# Refining a minibinder against a Clostridiaceae enzyme

The target is lactoylglutathione lyase/methylmalonyl-CoA/ethylmalonyl-CoA epimerase from Clostridiaceae.

Target sequence: MIHKRLHHIGVIMPSLEEAEAFMKQFGLEVDHKGYVAPYHAHYIFTKMNENESESPLELLIPTEGVLAQYNKGRGGIHHICYEVDDVQAACDEFVSKGYEMLEKEVSQASPTMKINFVRPKYTHGILVEFMEITEPTEDYLK

Starting binder sequence: MSRKGRKLTEEEKRALKAGIRAYEEIAMAMYKILGKYGKKMSPEERRALVRAALRLERVFQRVMDIVAEITGLNPLQLFQTVDDVQ

The two are predicted to dock like this:
Amino acid sequence: MIHKRLHHIGVIMPSLEEAEAFMKQFGLEVDHKGYVAPYHAHYIFTKMNENESESPLELLIPTEGVLAQYNKGRGGIHHICYEVDDVQAACDEFVSKGYEMLEKEVSQASPTMKINFVRPKYTHGILVEFMEITEPTEDYLK
Amino acid sequence: MSRKGRKLTEEEKRALKAGIRAYEEIAMAMYKILGKYGKKMSPEERRALVRAALRLERVFQRVMDIVAEITGLNPLQLFQTVDDVQ
Repeated sequence: MIHKRLHHIGVIMPSLEEAEAFMKQFGLEVDHKGYVAPYHAHYIFTKMNENESESPLELLIPTEGVLAQYNKGRGGIHHICYEVDDVQAACDEFVSKGYEMLEKEVSQASPTMKINFVRPKYTHGILVEFMEITEPTEDYLK
Repeated sequence: MSRKGRKLTEEEKRALKAGIRAYEEIAMAMYKILGKYGKKMSPEERRALVRAALRLERVFQRVMDIVAEITGLNPLQLFQTVDDVQ
């Protein structure tokens, strides 16, 4: 598998107030934010540095469920996401090597992105996401 | 002067909850269609669907921002405010 980059690190925050305080303390700025319906969570993506040498954080603020209970409600690093050219091909390669994917099928997570995850038992407990950008967002909002 | 927000009536909470549910259902349906059929669509059909889904997301976010401003609530508090409505 060949990845393009480490796209983001997903971090669960227990509240919006704590997410904002964390961002202020470390000088992080909002790039964009929204709500991810399947996970009942608000998200904030942080701005990358000027030369894009940093990957953003995806701060997830869940309203309920297992994500809200993550790390006994304290939050923390939840997943890492690698951008790949073809998420189905990445999944097929890992399955051929004896790994299991978290979902049987690649899913469309947004209008422009397909994803799946490697089951963490094969990756030392790290939830690893593969993500493919299927359409550049900026081409549609002009 | 301190910022003050308007409280939503019970009818307004029901309408907001219904709007959130509608957005979620429509967005997830569009994502499923894109996921299953995107490569079978013509490029023009696919782009039209992607544009519609992105526009829906932008409009939804804009409406939620406006309601947040009117009520003085942040987005998380808005979702929590309607969770108790049946």

All structures and outcomes here are computed rather than measured, so real binding may differ.

## Round 1: A29G + D83I

The predicted annotation for A29G + D83I is affinity-enhancing. Binder position 29, in helix 1, makes no lasting contact as either residue. In helix 3, Asp83 also makes none, but Ile83 packs against the target's loop residues Thr63 and Glu64. Trading a negative charge for a hydrophobic side chain beside a glutamate plausibly helps, though the replacements are not tested separately. Binder Arg21 also gains a salt bridge to target Glu64. The variant becomes the parent sequence.

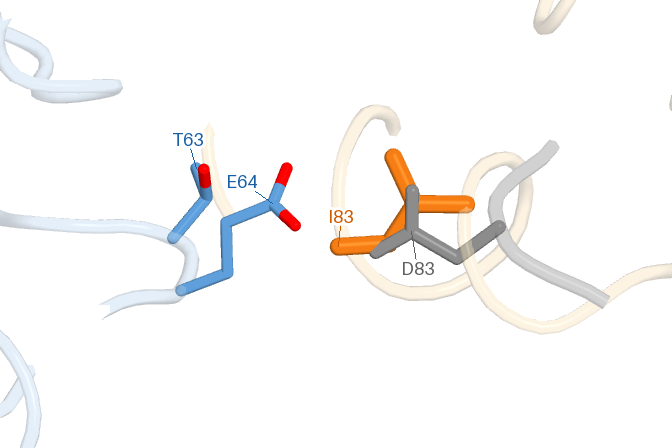
D83I beside target Thr63 and Glu64, with the old side chain in gray, the new one in orange and target residues in blue. Here and below, any dashes link polar atoms that lie close in one sampled model; some don't hold up in repeat predictions, and the text doesn't count them.

## Round 2: Y31S + K39W

With Y31S + K39W in place, the binder is predicted to hold the target far more loosely. In helix 1, the Tyr31 ring lies against target Pro38 and the stretch from Gln108 to Pro111, while the small Ser31 reaches only Gln108 and Ser110. Replacing binder Lys39 removes a like charge near target Lys114, but tryptophan finds no partner. Lost ring packing is the likelier cause, and the parent sequence stays.

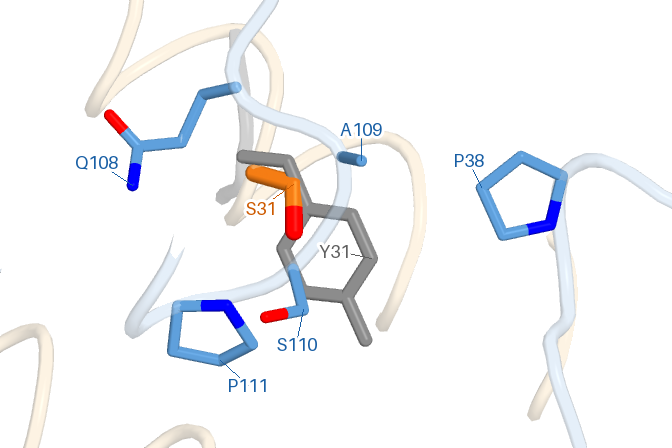
Y31S with target Pro38 and Gln108 to Pro111.

## Round 3: R21N + R46N

The R21N + R46N variant is expected to engage the target less strongly than the parent sequence does. Binder Arg21 (helix 1) and Arg46 (helix 2) form salt bridges with target Glu64 and Glu135, respectively. Asn21 loses contact, and Asn46 makes only a hydrogen bond to Glu135. Short, neutral amides probably serve these acidic loop sites less well, so both arginines remain.

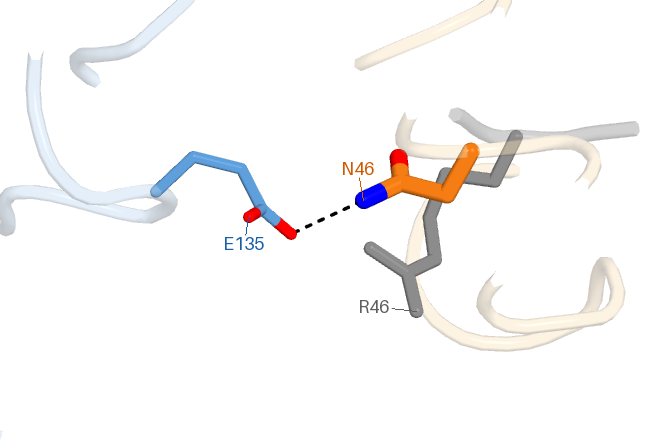
R46N beside target Glu135.

## Round 4: Y31W + P75F

Against this target, Y31W + P75F has essentially no predicted effect. Binder Trp31 covers the same target residues as tyrosine, suggesting that either large ring fits. In helix 3, Pro75 only grazes target Leu16 and His42, whereas Phe75 packs against His42. That added contact brings no net benefit, and neither replacement is carried forward.

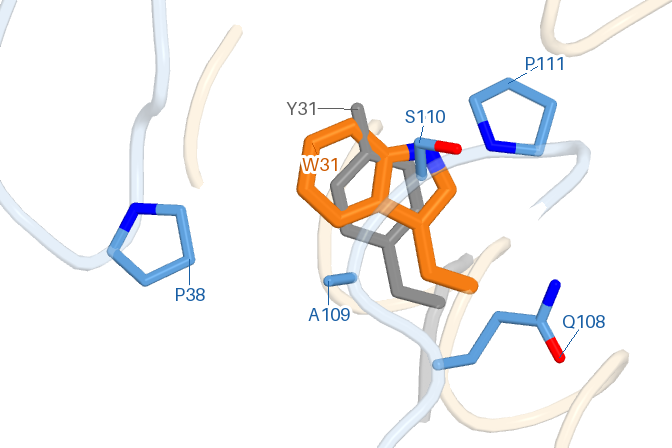
Y31W with target Pro38 and Gln108 to Pro111.

## Round 5: G35W + L76M

G35W + L76M is annotated as strongly affinity-reducing in the prediction. Binder Gly35, in helix 1, just brushes the target, while Trp35 packs along target Glu105 to Ser107 and hydrogen-bonds to the Val106 backbone. In helix 3, Met76 keeps leucine's contacts with target Ile61 and Thr63 and trades Ser15 for Leu16. These contacts do not explain the decline. The pair is dropped.

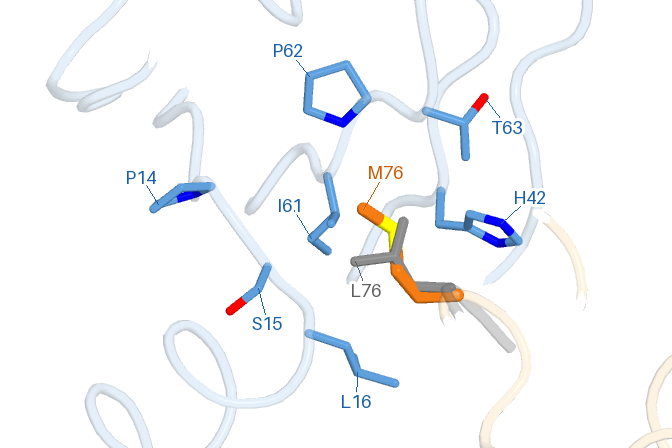
L76M among target Pro14 to Leu16, His42 and Ile61 to Thr63.

## Round 6: A53R + L54P

Once A53R + L54P is introduced, the binder is expected to bind far more loosely. In the parent sequence, Ala53 and Leu54 of helix 2 rest on target Pro111, and Leu54 also meets target Tyr140. The variant has no reliable pose, so its contacts are unknown. Arginine may crowd the site, and proline may disrupt the helix. Neither is retained.

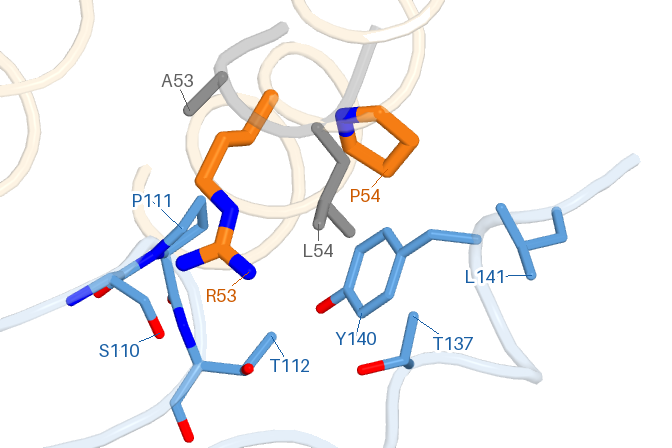
A53R + L54P laid onto the earlier design's pose, with target Ser110 to Thr112, Thr137, Tyr140 and Leu141.

## Round 7: E24P + E57M

The E24P + E57M variant is modelled as engaging the target much less strongly than the parent sequence. Binder Glu24, in helix 1, hydrogen-bonds to target Tyr35 and His40 and packs on Tyr35 and Ala37. Pro24 keeps only Ala37 and may distort the helix. In helix 2, methionine gives up Glu57's faint contacts. The binder's Arg21 salt bridge and Tyr31's contact with target Pro38 also disappear, hinting at a wider shift. The variant is set aside.

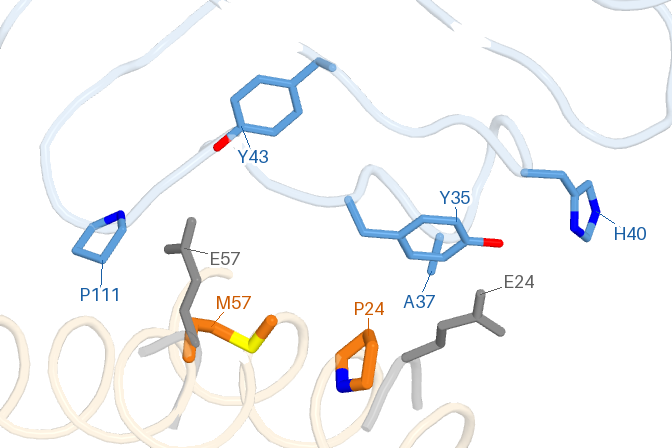
E24P + E57M with target Tyr35, Ala37, His40, Tyr43 and Pro111.

## Round 8: R47Y + L54K

For binding to the target, R47Y + L54K is computed to be unfavorable. Both helix 2 positions still pack against target Tyr140, and Lys54 retains leucine's contact with target Pro111. The contacts therefore offer no clear explanation, although a charged lysine may suit these nonpolar rings less well than leucine does. The parent sequence is unchanged.

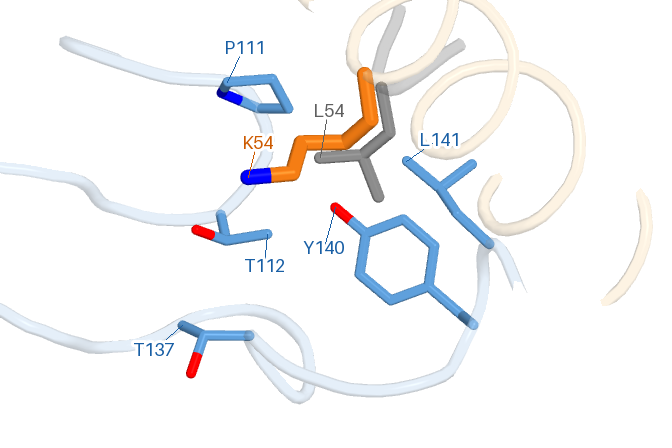
L54K with target Pro111, Thr112, Thr137, Tyr140 and Leu141.

## Round 9: Y23S + E24K

The prediction marks Y23S + E24K as sharply affinity-reducing. In binder helix 1, Ser23 loses tyrosine's light touch on target Tyr35 and Ala37, and Lys24 holds none of glutamate's contacts. A positive charge might seem attractive near target Glu64, but lysine cannot accept hydrogen bonds as a carboxylate does. Binder Met28 and Tyr31 also come away from target Pro38. Both replacements are discarded.

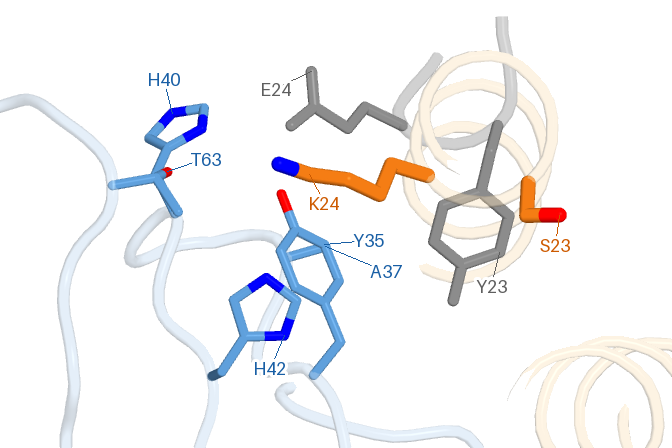
Y23S + E24K with target Tyr35, Ala37, His40, His42 and Thr63.

## Round 10: E24W + P75I

Carrying E24W + P75I, the binder is predicted to bind the target more loosely. Binder Trp24 packs against target Ala37 and Pro38 but lacks the hydrogen bonds to Tyr35 and His40. Binder Ile75 reaches target His42 more fully than proline does, while the Arg21 salt bridge is lost. Extra nonpolar contact apparently cannot make up for the missing polar ones, and the parent sequence stands.

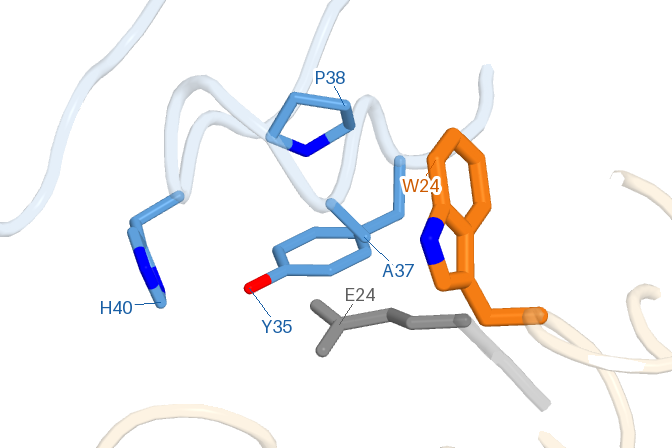
E24W with target Tyr35, Ala37, Pro38 and His40.

## Round 11: R47M + Q77L

The R47M + Q77L variant should, by the prediction, engage the target less strongly than the parent sequence. Binder Met47 packs on target Tyr140 as arginine does. In helix 3, Gln77 hydrogen-bonds to target Glu17, which leucine cannot do. That lost bond may matter, as may the loss of arginine's positive charge beside an aromatic ring. Neither replacement is kept.

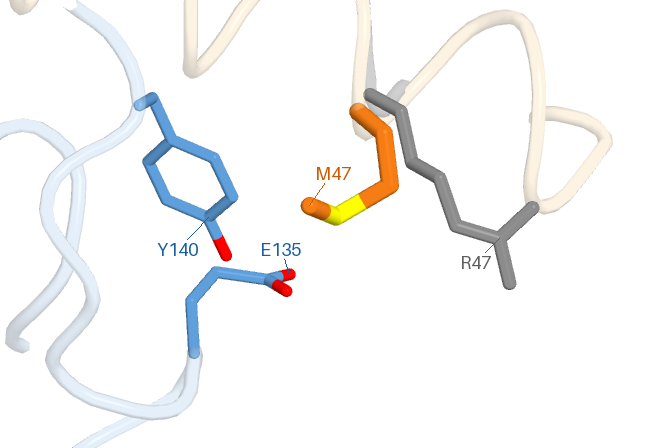
R47M with target Glu135 and Tyr140.

## Round 12: E24H + A27L

Toward the target, E24H + A27L is predicted to be unfavorable. Binder His24 hydrogen-bonds to the target's Ala37 backbone and packs on Ala37 and His40, while Leu27, a helical turn away, meets Ala37 more fully than alanine does. However, glutamate's bonds to target Tyr35 and His40 vanish, along with the binder's Arg21 salt bridge. Every replacement tried at position 24 shares these losses, suggesting that glutamate anchors this region. The parent sequence stays.

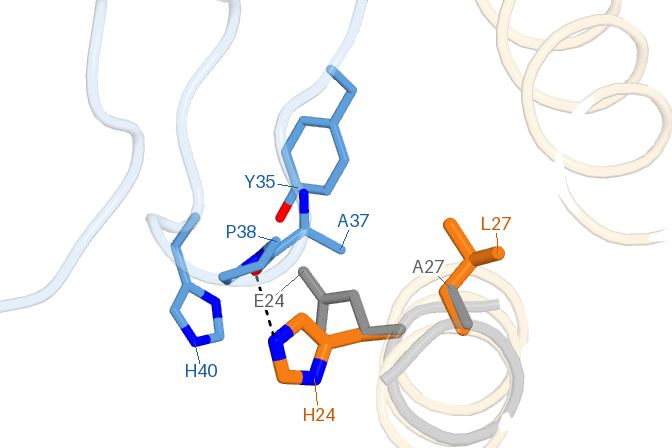
E24H + A27L with target Tyr35, Ala37, Pro38 and His40.

## Round 13: F79H + Q80R

The computed annotation for F79H + Q80R is affinity-enhancing. In binder helix 3, His79 preserves phenylalanine's packing on target Tyr35 and Thr63 and turns the His42 contact into a hydrogen bond. Gln80 scarcely reaches target Thr63, but the longer Arg80 packs against it and hydrogen-bonds to the backbone of target Pro14 and Pro62. Arginine is well suited to donating bonds to loop carbonyls. Either replacement could contribute, and both enter the parent sequence.

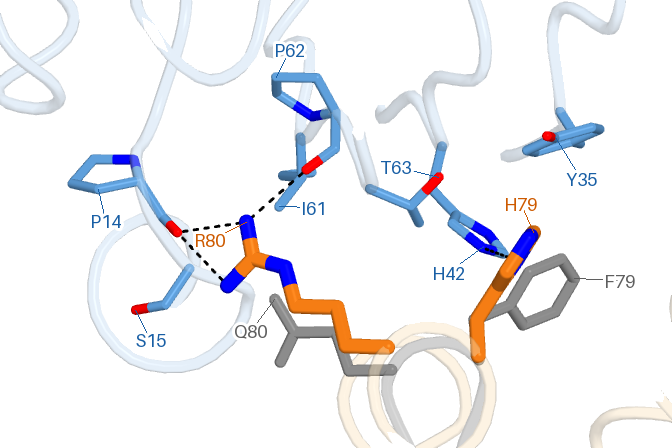
F79H + Q80R with target Pro14, Ser15, Tyr35, His42 and Ile61 to Thr63.

## Round 14: V50I + I83D

With V50I + I83D, the binder's expected hold on the target is far looser. In helix 2, Ile50 touches target Glu135 and Tyr140 just as valine does. Restoring binder Asp83 removes the packing on target Thr63 and Glu64 and sets a negative charge near that glutamate. Nearby, binder Gln77 and Arg80 lose their bonds to target Glu17 and Pro62. Together with round 1, this suggests that position 83 prefers isoleucine to aspartate. The variant is dropped.

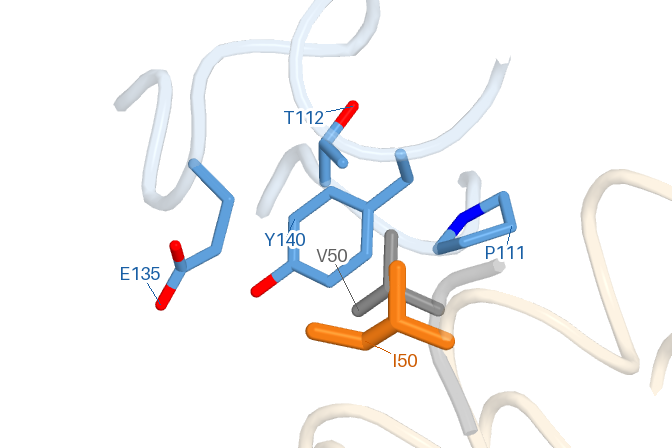
V50I with target Pro111, Thr112, Glu135 and Tyr140.

## Round 15: R51Q + H79D

The R51Q + H79D variant is predicted to engage the target far less strongly than the parent sequence. In helix 2, Gln51 maintains arginine's packing on target Tyr140. Binder Asp79 still hydrogen-bonds to target His42 but no longer packs on Tyr35 or Thr63, and the binder's Arg21 salt bridge breaks. A hydrogen bond alone seems insufficient at position 79. Neither replacement goes forward.

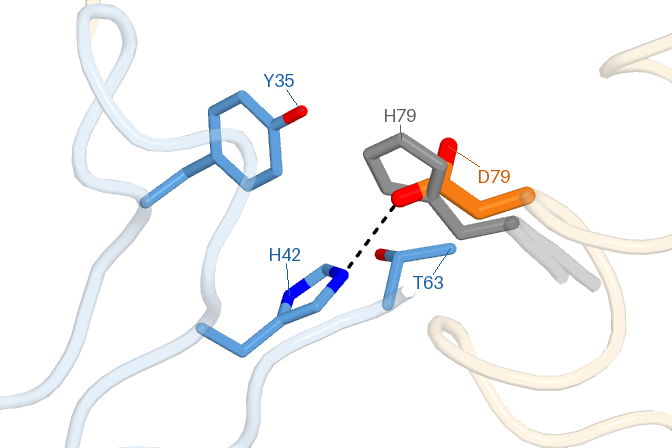
H79D with target Tyr35, His42 and Thr63.

## Round 16: E57I + Q77G

At this interface, E57I + Q77G is modelled as highly unfavorable. In the parent sequence, Glu57 skims target Gly34, Tyr35, Tyr43 and Pro111, and Gln77 hydrogen-bonds to target Glu17. The variant cannot be placed with confidence, so any explanation is tentative. Glycine has no side chain to make that bond and may also loosen helix 3. The parent sequence remains.

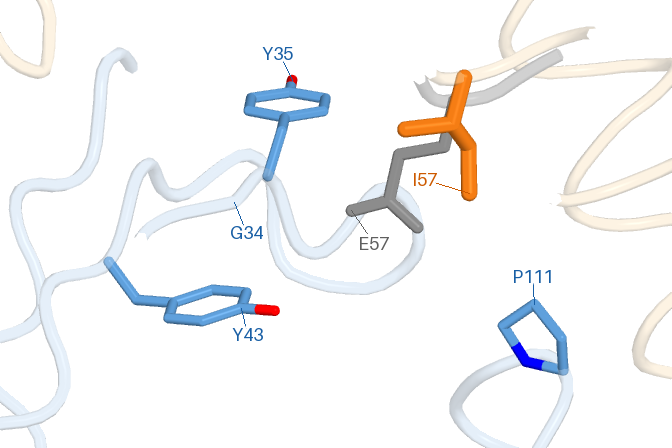
E57I laid onto the earlier design's pose, with target Gly34, Tyr35, Tyr43 and Pro111.

## Round 17: Y31W + H79L

Y31W + H79L carries a predicted annotation of strongly affinity-reducing. Binder Trp31 again keeps tyrosine's contacts, and its apparent tolerance in round 4 points suspicion toward position 79. Binder Leu79 packs on target Tyr35 and Thr63 but loses His42, whereas phenylalanine and histidine both reach all of them. A flat ring may be what spans this site. The pair is not adopted.

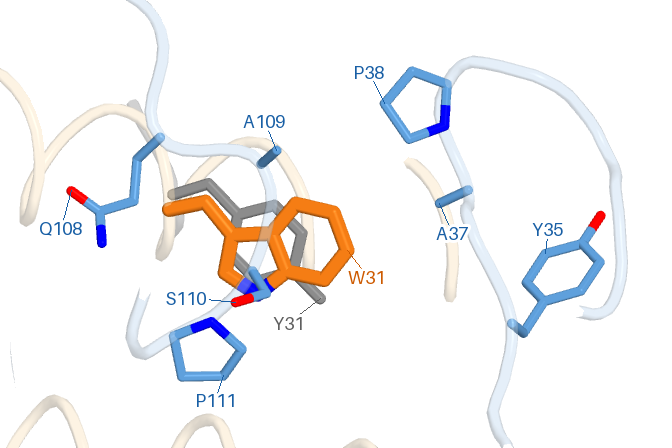
Y31W with target Tyr35, Ala37, Pro38 and Gln108 to Pro111.

## Round 18: M28I + N74D

Once M28I + N74D is in place, the binder is predicted to bind the target more tightly. In helix 1, Ile28 packs against target Ala37 and Pro38 as methionine does. In the loop before helix 3, Asp74 keeps asparagine's contact with target Leu16 but loses the hydrogen bond to Glu17. The contacts do not account for the gain, though isoleucine is less flexible and aspartate can stabilize the start of a helix. Both join the parent sequence.

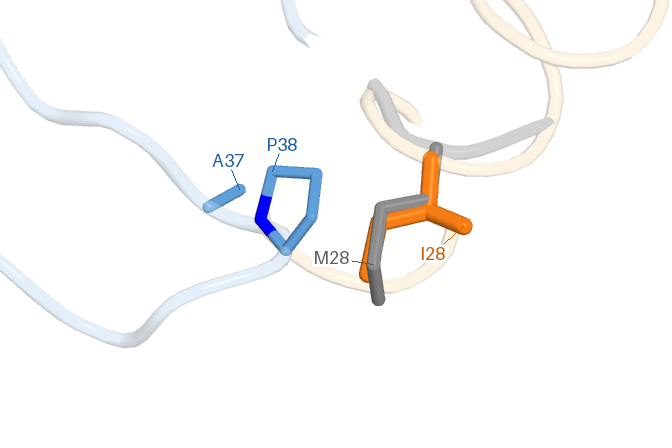
M28I with target Ala37 and Pro38.

## Round 19: P75V + L76V

The P75V + L76V variant is expected to engage the target more strongly than the parent sequence. At the start of binder helix 3, Pro75 only brushes target Leu16, while Val75 packs against His42. Val76 retains leucine's contacts with target Leu16, His42 and Ile61, and binder Gln61 gains contact with target Gly34. Phe75 and Ile75 also reach His42 without a net gain in their rounds, so the benefit may lie in how the compact valines fit together. Both are kept.

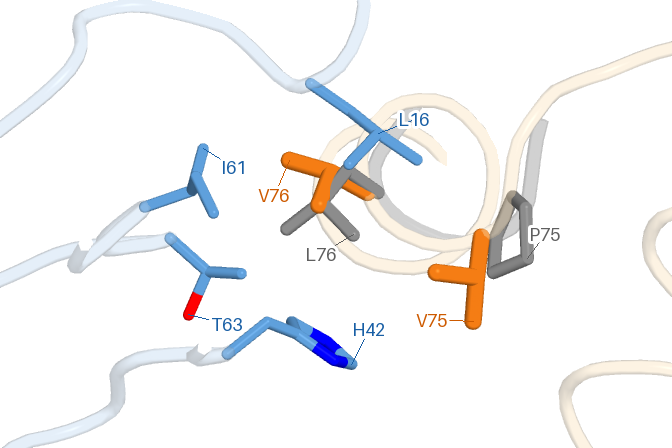
P75V + L76V with target Leu16, His42, Ile61 and Thr63.

## The resulting design

The best design combines M28I + A29G + N74D + P75V + L76V + F79H + Q80R + D83I. Its interface is modelled with confidence, and its predicted binding is far better than the starting binder's.

Final binder sequence: MSRKGRKLTEEEKRALKAGIRAYEEIAIGMYKILGKYGKKMSPEERRALVRAALRLERVFQRVMDIVAEITGLDVVQLHRTVIDVQ

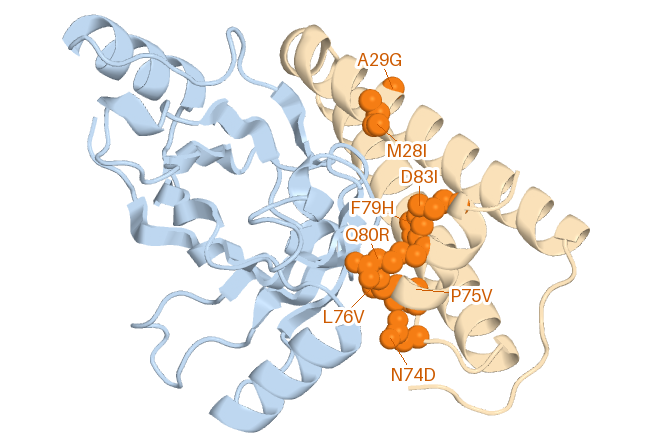
The final complex, with the target in pale blue, the binder in pale orange and side chains that differ from the start as orange spheres.

## What the target wants from a binder

Because replacements come in pairs, single-position preferences are inferences. On binder helix 1, the predictions favor Glu24 bonding to target Tyr35 and His40, Arg21 pairing with target Glu64, a hydrophobic residue at 28 against target Ala37 and Pro38, and a large aromatic at 31 across target Pro38 and Gln108 to Pro111.

On helix 2, they favor Arg46 opposite target Glu135, with Arg47, Val50, Ala53 and Leu54 covering the surface formed by target Pro111 and Tyr140.

On helix 3, they favor compact valines at 75 and 76 near target His42, and a ring at 79 that packs on target Tyr35 and, as histidine, also bonds to His42. Arg80 supplies bonds to the target's backbone, and Ile83 lies against target Thr63 and Glu64.

The predictions disfavor variants that replace binder Glu24 or Gln77, shrink Tyr31, remove the ring at 79, put an acid at 83 or insert proline within a helix. Added bulk or an extra contact is no guarantee of better predicted binding.